A surface that mixes charged side chains, exposed backbone and small nonpolar patches poses an awkward chemical problem: a binder must replace the water around the polar groups while fitting closely against the rest. Here that surface belonged to a GNAT-family acetyltransferase from Hyphomicrobiales, and the binder was an antibody Fv. All structures and binding outcomes were computed, and none was measured.

Target sequence: MNFAITEIEGEADDFAASLNAMLDAAALELDKPFIETPLHLRADAGDGALIGGLAACTMQGWLFVRYLVVAEGRRGSGLGRAMMLRAEEIARDRGLVGVYLDTFDFQAPRFYASMGYIECGRLPAAGGAPQRIWFAKTFQTSE

Starting Fv: VH: DVQLQESGPGLVKPSQSLSLTCSVTGYSITNPGLWSWIRQFPGNKLEWMGYITYNGNTLFNPSLKSRFSITRDTSKNQFFLKLNSVTTEDTATYYCTRENGDIPAIDFWGQGTSVTVSS VL: DIQLTQTTSSLSASLGDRVTISCRASQDVNKYLNWYQQKPDGTVKLLIYYSSNLQSGVPSRFTASGSGRDYSLAISNLEQEDIATYFCQQESSSTATFGGGTKLEIK

Computed backbone of the complex, before any changes:
């Protein structure tokens, strides 16, 4: 079996897009298509200044929170909790099974625990590199 | 105003289990937050023992080696400490606490209850 | 785990003085460092969170700063009610740890 492996220089946006398309086609053949719907929340002060935000998308039945940011001077205001609760409400309304995210061990690690998220994985400690940690929360099927 | 109050026996014999209750008023333990136990040894050293979250998830200090558990009764707005196989080294003042998820700090402490492990 | 060192275990000062209490972490805690006051009767209150933020209801004569591994709490215009032991505490990891405490006495 002959093949060659080469590194591509630069951003290579077209190449990455072609790989994504190949993965999309494979997932569709398994009847598990990647259908991603964005969910973005914006928080503004009374004067209109941006003071926080949340960027997420649906991911195979889950809400994946990609970014959650609270402005430096607004910690302790309840904004991070409010944005997460709003995102969870929308995720429930969309019929999603839960929310997941990842964060580094040097970012507010107890915040997600306080919101009811469970750590479901982390990179091992190695060479002083910070550990990335995955958190998830499933919605109870209500009764 | 949130208030936490510890209760339980002040004296426990070695090898028995220590059980303490934290009674919470002014805030439901089913609202977001971390509900924790912290103890202070003779000589002032503080040790975080673990938490239970508002939805029942737990995390414990590994130093307690599975001797320790936290449970709750949401209908009474209480959470509990159980520490098995105690020794004289478990003699301490025990505090129950709340950590608000909005700030990365312990914002409410109980008054503390003194526990002596002695024959 | 992350160790916090308060090298000064006790301080003596006069009413009206300014004092500074230091806390050094064994690794970078990224400003996730808090300060607590424990009164002689054992009651504990949060003073400062996230390195420098003053908790509601705490007098403005309490200030704090720091980053990385080095943090400090300053108390100006010392009053009799400031007789207490002061603890730093880190929230940079999933387990919380505390400094050994600094006891403040006023003469």

Residues are numbered sequentially along each chain, without an antibody numbering scheme. The site comprised the target's loop around Gly76, the helix bearing Arg81, and the stretch from Phe106 to Ile118, including the helix bearing Arg110.

## Variant 1: CDR-H2 and CDR-L3

Heavy-chain p.Asn57Gly + light-chain p.Ser92Met was predicted to bind worse than the starting Fv, which remained the working design. Asn57 had hydrogen-bonded to the target's Gly116 backbone and rested against Ile118, while Ser92 grazed Asp105 and Pro109. Glycine cannot supply those side-chain contacts, but the variant could not be placed reliably, leaving the cause uncertain.

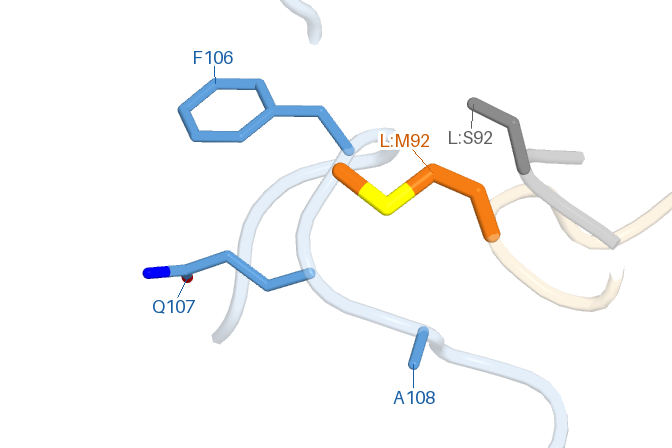
Light-chain p.Ser92Met near target Phe106, Gln107 and Ala108, with the old side chain gray, the new one orange and target residues blue. In every panel, a dashed line is a polar contact in that particular model; the text counts only contacts that most of the models share.

## Variant 2: CDR-L3

Light-chain p.Ser93Thr ranked about the same and was not retained. Serine had brushed the target's Arg110, and threonine brushed both Pro109 and Arg110. The extra methyl group apparently mattered little at so marginal a contact.

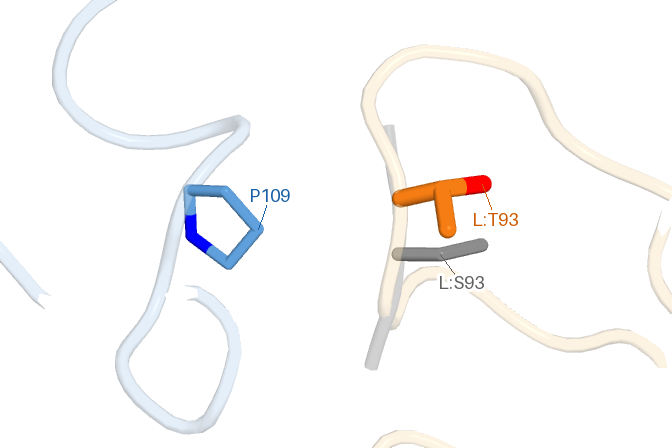
Light-chain p.Ser93Thr beside target Pro109.

## Variant 3: CDR-H1

Heavy-chain p.Gly33Ala + p.Leu34Thr was expected to hurt binding and was discarded. Gly33 had shared a backbone hydrogen bond with the target's Ser114, and Leu34 had lain against Arg110, Ala113 and Ser114. Shorter, more polar threonine might cover that helix less well, although no dependable pose emerged and the replacements were not separated.

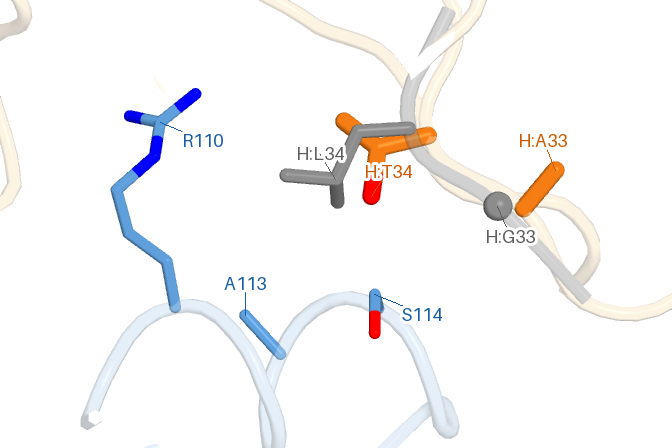
Heavy-chain p.Gly33Ala + p.Leu34Thr with target Arg110, Ala113 and Ser114.

## Variant 4: CDR-H3

Heavy-chain p.Gly101Leu ranked far worse and was dropped. Glycine had only skimmed the target's Phe111 and Ser114, and the model found no convincing placement with leucine. The loop may have lacked room for a side chain, or needed glycine's backbone freedom.

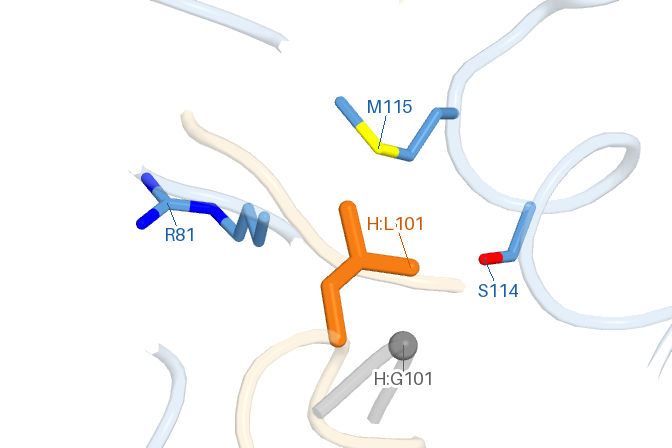
Heavy-chain p.Gly101Leu near target Arg81, Ser114 and Met115.

## Variant 5: CDR-H1 and CDR-H3

Heavy-chain p.Gly33Asn + p.Glu99Asp was predicted to bind better and became the working design. Asn33 kept the backbone hydrogen bond to the target's Ser114, so glycine was not required there. Asp99 preserved the salt bridge to Arg110 with a shorter side chain. Elsewhere, heavy-chain Asp102 lost its backbone bond to the target's Gly76. These contacts did not explain the gain.

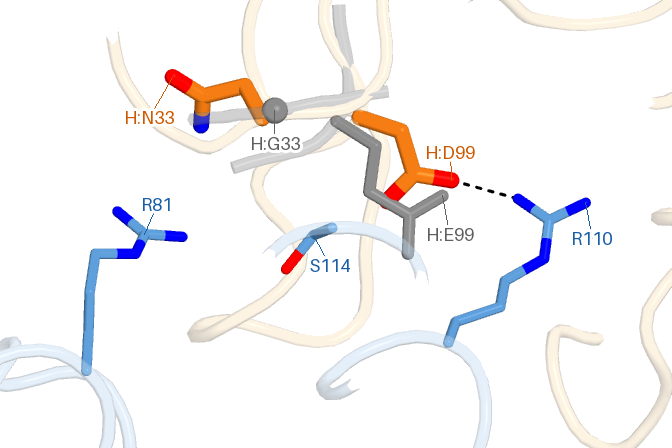
Heavy-chain p.Gly33Asn + p.Glu99Asp with target Arg81, Arg110 and Ser114.

## Variant 6: CDR-H2 and CDR-H3

Heavy-chain p.Tyr54Met + p.Pro104Leu was predicted to strengthen binding and was carried forward. Met54 gave up tyrosine's hydrogen bonds to the target's Lys137 and Met115 backbone, but lay against Met115 and Gly116. Pro104 had made no lasting contact, whereas Leu104 reached Ala108, Arg110 and Phe111, a plausible gain in nonpolar burial, though it was not tested alone.

Heavy-chain Tyr51 also met the target's Arg110, and light-chain Lys31 and Tyr50 formed a salt bridge and a hydrogen bond, respectively, with Glu72. Heavy-chain Pro32 lost contact with Arg81 and Met115.

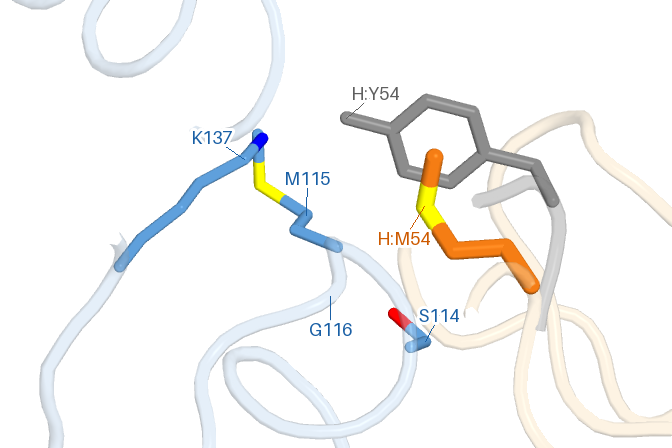
Heavy-chain p.Tyr54Met with target Ser114, Met115, Gly116 and Lys137.

## Variant 7: CDR-H1 and CDR-L1

Heavy-chain p.Leu34Tyr + light-chain p.Lys31Tyr was much less likely to bind, by the model, and was set aside. Tyr34 gained a hydrogen bond to the target's Arg110 but lost leucine's contact with Ala113. Tyr31, being uncharged, surrendered the salt bridge to Glu72, and light-chain Tyr50 lost its bond to the same residue. Either replacement could have been responsible.

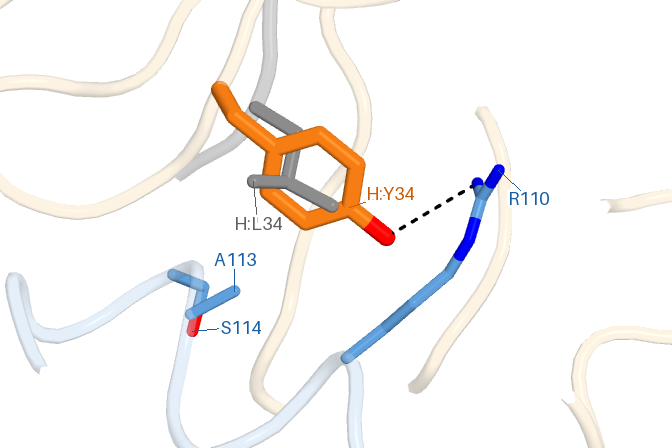
Heavy-chain p.Leu34Tyr against target Arg110, Ala113 and Ser114.

## Variant 8: CDR-H3

Heavy-chain p.Asp102Ser left predicted binding essentially unchanged and was not adopted. Aspartate had hydrogen-bonded to the target's Gly78 backbone and touched Gly78 and Arg81, whereas serine kept only the Arg81 contact. The carboxylate's interactions may have just repaid the cost of shedding its water.

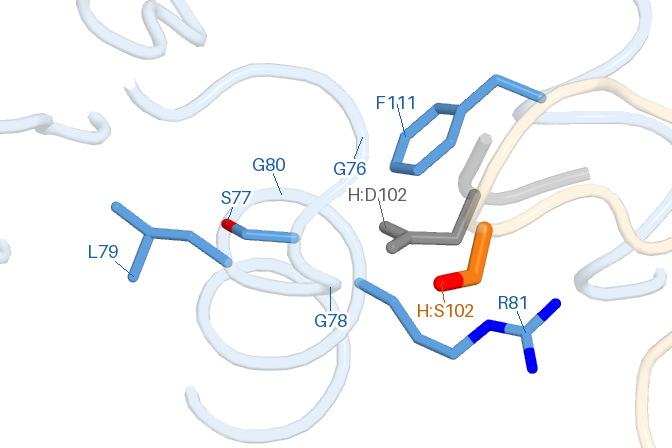
Heavy-chain p.Asp102Ser near target Gly76 to Arg81 and Phe111.

## Variant 9: CDR-H2 and CDR-L1

Heavy-chain p.Asn57Val + light-chain p.Lys31Asn ranked level with the working design, which stood. Valine leaned on the target's Ile118 as asparagine had, and Asn31 exchanged the Glu72 salt bridge for a hydrogen bond. Unless the effects cancelled, a neutral polar partner sufficed for Glu72.

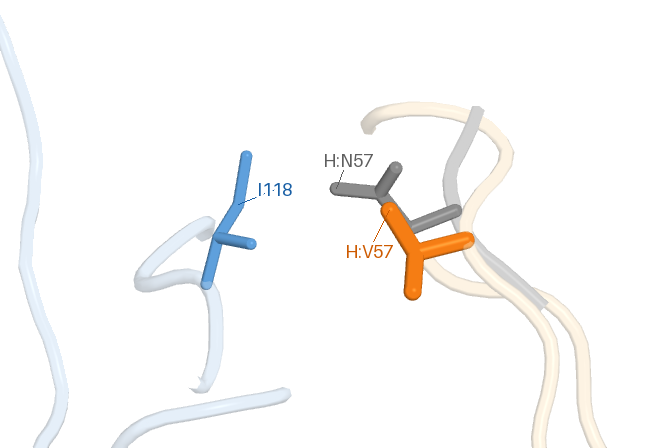
Heavy-chain p.Asn57Val beside target Ile118.

## Variant 10: CDR-H1

Heavy-chain p.Leu34Phe was predicted to weaken binding and was rejected. Like leucine, phenylalanine contacted the target's Arg110, Ala113 and Ser114. However, heavy-chain Tyr51 lost Arg110, heavy-chain Met54 lost Gly116, and light-chain Lys31 lost its Glu72 salt bridge, although heavy-chain Pro32 regained Arg81 and Met115. The rigid ring probably shifted how the Fv sat.

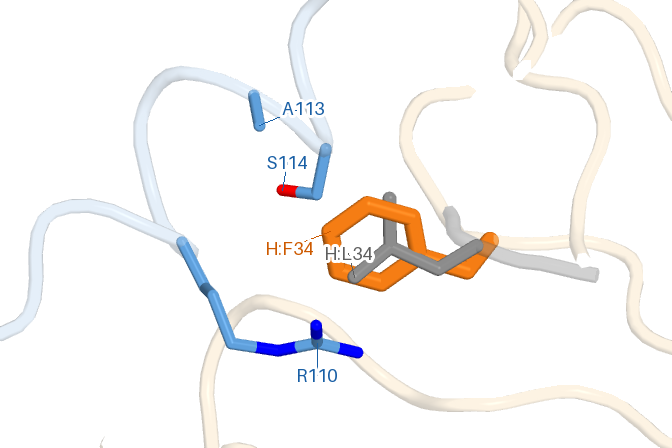
Heavy-chain p.Leu34Phe against target Arg110, Ala113 and Ser114.

## Variant 11: CDR-H3

Heavy-chain p.Gly101Trp was predicted to bind far worse and was not kept. Tryptophan pressed against the target's Arg81 and Phe111, which glycine had merely grazed. Despite some new contacts elsewhere, heavy-chain Ile103 lost Gly76 and heavy-chain Leu104 lost Arg110. Together with the leucine result, this suggested that bulk at position 101 displaced the surrounding loop.

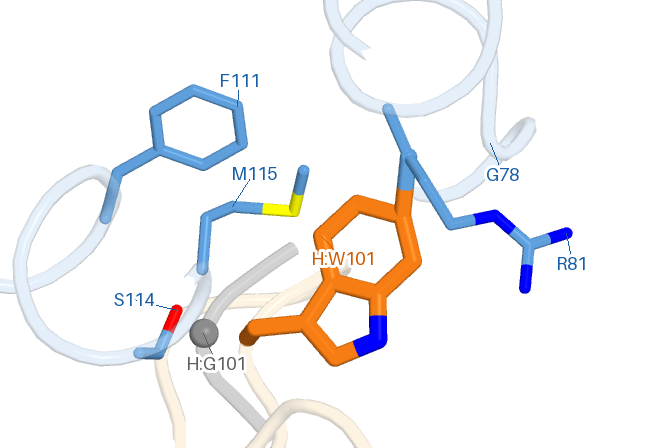
Heavy-chain p.Gly101Trp among target Gly78, Arg81, Phe111, Ser114 and Met115.

## Variant 12: CDR-H1 and CDR-L2

Heavy-chain p.Tyr27Met + light-chain p.Tyr50Arg ranked worse, leaving the working design intact. Met27 lost tyrosine's faint contact with the target's Arg81. Tyr50 had both lain against and hydrogen-bonded to Glu72 and Arg75, while Arg50 scarcely reached either. Losing the ring and placing a positive charge near Arg75 offered a likely, though unisolated, explanation.

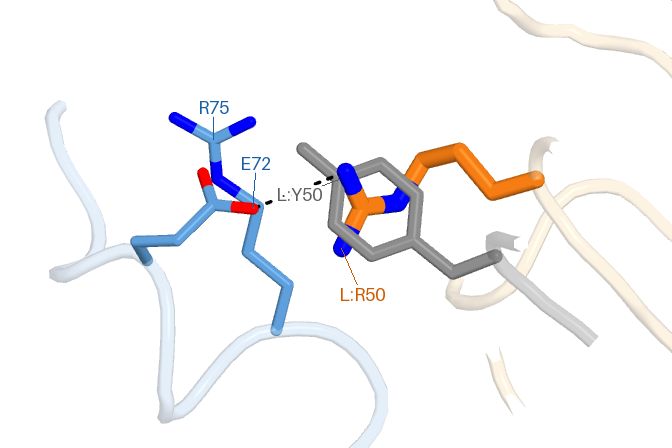
Light-chain p.Tyr50Arg with target Glu72 and Arg75.

## Variant 13: CDR-H3

Heavy-chain p.Ile103Lys was expected to help binding and became the working design. Lysine rested against the target's Gly76, as isoleucine had, and formed no salt bridge. Neighbouring heavy-chain Asp102 gained contact with Gly76 and a hydrogen bond to the Ser77 backbone, and heavy-chain Pro32 returned to Arg81. A flexible, unbranched side chain may have let the loop settle more closely.

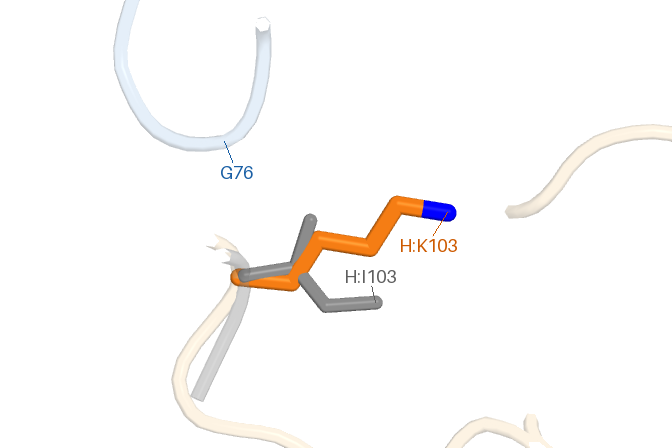
Heavy-chain p.Ile103Lys beside target Gly76.

## Variant 14: CDR-H3

Heavy-chain p.Asp102Ile + p.Leu104Ser ranked far worse and was discarded. Ile102 still touched the target's Gly78 and Arg81 but lost aspartate's hydrogen bonds to the Ser77, Gly78 and Arg81 backbone. Ser104 kept none of leucine's contacts with Ala108, Arg110 and Phe111. Heavy-chain Asn33 also lost a hydrogen bond to Arg81. The earlier tolerance of serine at 102 pointed toward the loss of Leu104, but isoleucine beside polar backbone could have carried its own cost.

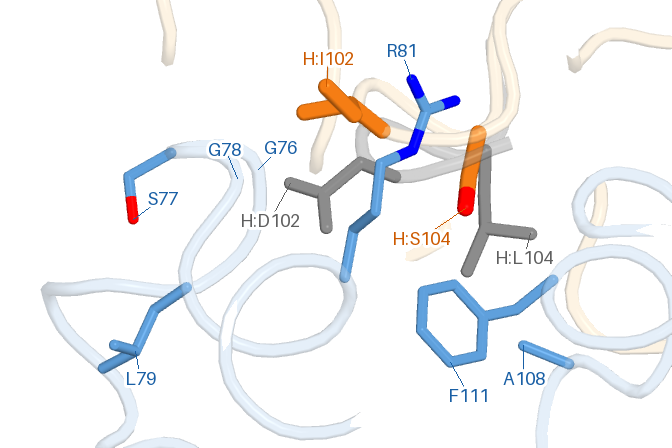
Heavy-chain p.Asp102Ile + p.Leu104Ser with target Gly76 to Leu79, Arg81, Ala108 and Phe111.

## Variant 15: CDR-H1

Heavy-chain p.Leu34Tyr, now alone, was predicted to weaken binding greatly and was not retained. Tyrosine again hydrogen-bonded to the target's Arg110 and touched Ser114 while losing Ala113. This replacement could therefore have accounted for the result of variant 7. As with phenylalanine, a ring seemed to fit this helix less well than leucine.

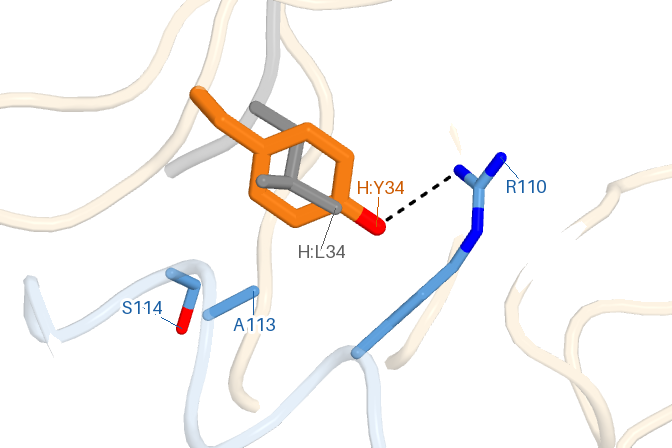
Heavy-chain p.Leu34Tyr near target Arg110, Ala113 and Ser114.

## Variant 16: Light-chain framework and CDR-L2

Light-chain p.Tyr49Arg + p.Tyr50Phe made little predicted difference and was not adopted. Tyr49 had only brushed the target's Arg75 and Gly76, whereas Arg49 bonded to the Arg75 backbone and lay against Gly76. Phe50 kept the ring contacts with Glu72 and Arg75 without the hydrogen bonds, and heavy-chain Asp102 lost its bonds to Ser77 and Arg81. Either the hydroxyl was dispensable or gains offset losses.

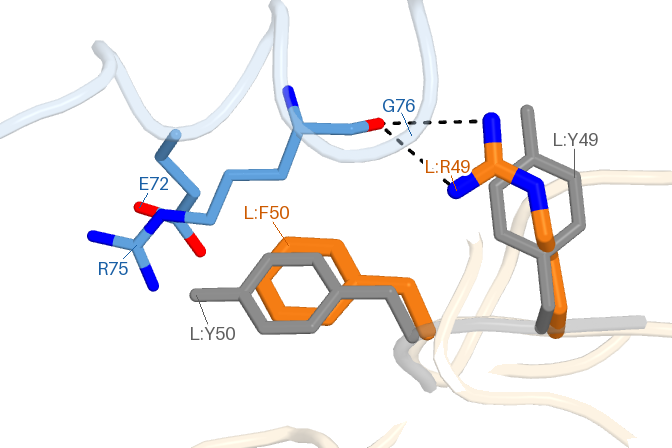
Light-chain p.Tyr49Arg + p.Tyr50Phe with target Glu72, Arg75 and Gly76.

## The resulting design

Variant 13 was the best overall, carrying heavy-chain p.Gly33Asn + p.Tyr54Met + p.Glu99Asp + p.Ile103Lys + p.Pro104Leu with an unchanged light chain. It was predicted to bind far better than the starting Fv, with moderate confidence in the modelled interface.

Final Fv: VH: DVQLQESGPGLVKPSQSLSLTCSVTGYSITNPNLWSWIRQFPGNKLEWMGYITMNGNTLFNPSLKSRFSITRDTSKNQFFLKLNSVTTEDTATYYCTRDNGDKLAIDFWGQGTSVTVSS VL: DIQLTQTTSSLSASLGDRVTISCRASQDVNKYLNWYQQKPDGTVKLLIYYSSNLQSGVPSRFTASGSGRDYSLAISNLEQEDIATYFCQQESSSTATFGGGTKLEIK

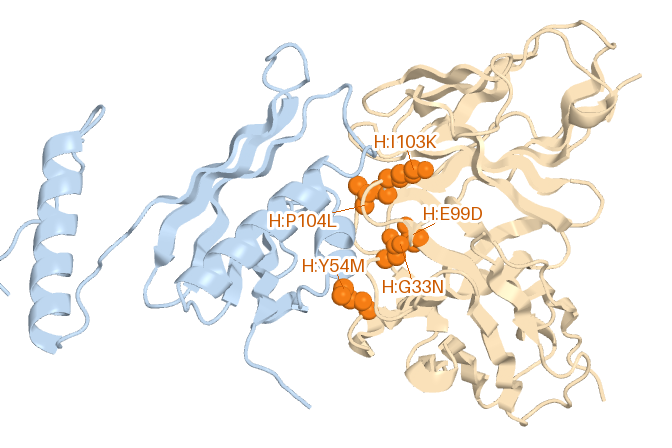
The final complex, with the target pale blue, the binder pale orange and side chains differing from the start as orange spheres.

The predictions favored an interface centred on the target's Arg110 helix, with acidic partners at heavy-chain 99 and light-chain 91, leucine at heavy-chain 34 over Ala113, and probably a nonpolar side chain at heavy-chain 104 against Ala108 and Phe111. Heavy-chain Asn33 and Met54 belonged to favored pairs and met Ser114 to Gly116. Along the target's Glu72 to Arg81 stretch, the model preferred lysine to isoleucine at heavy-chain 103, accepted aspartate or serine at heavy-chain 102, and appeared to favor an aromatic ring at light-chain 50.

Heavy-chain 57 and light-chain 31 and 93 tolerated some change without predicted gain. The clearest replacements to avoid were bulky residues in place of heavy-chain Gly101 and aromatic rings in place of heavy-chain Leu34, even where they added a contact.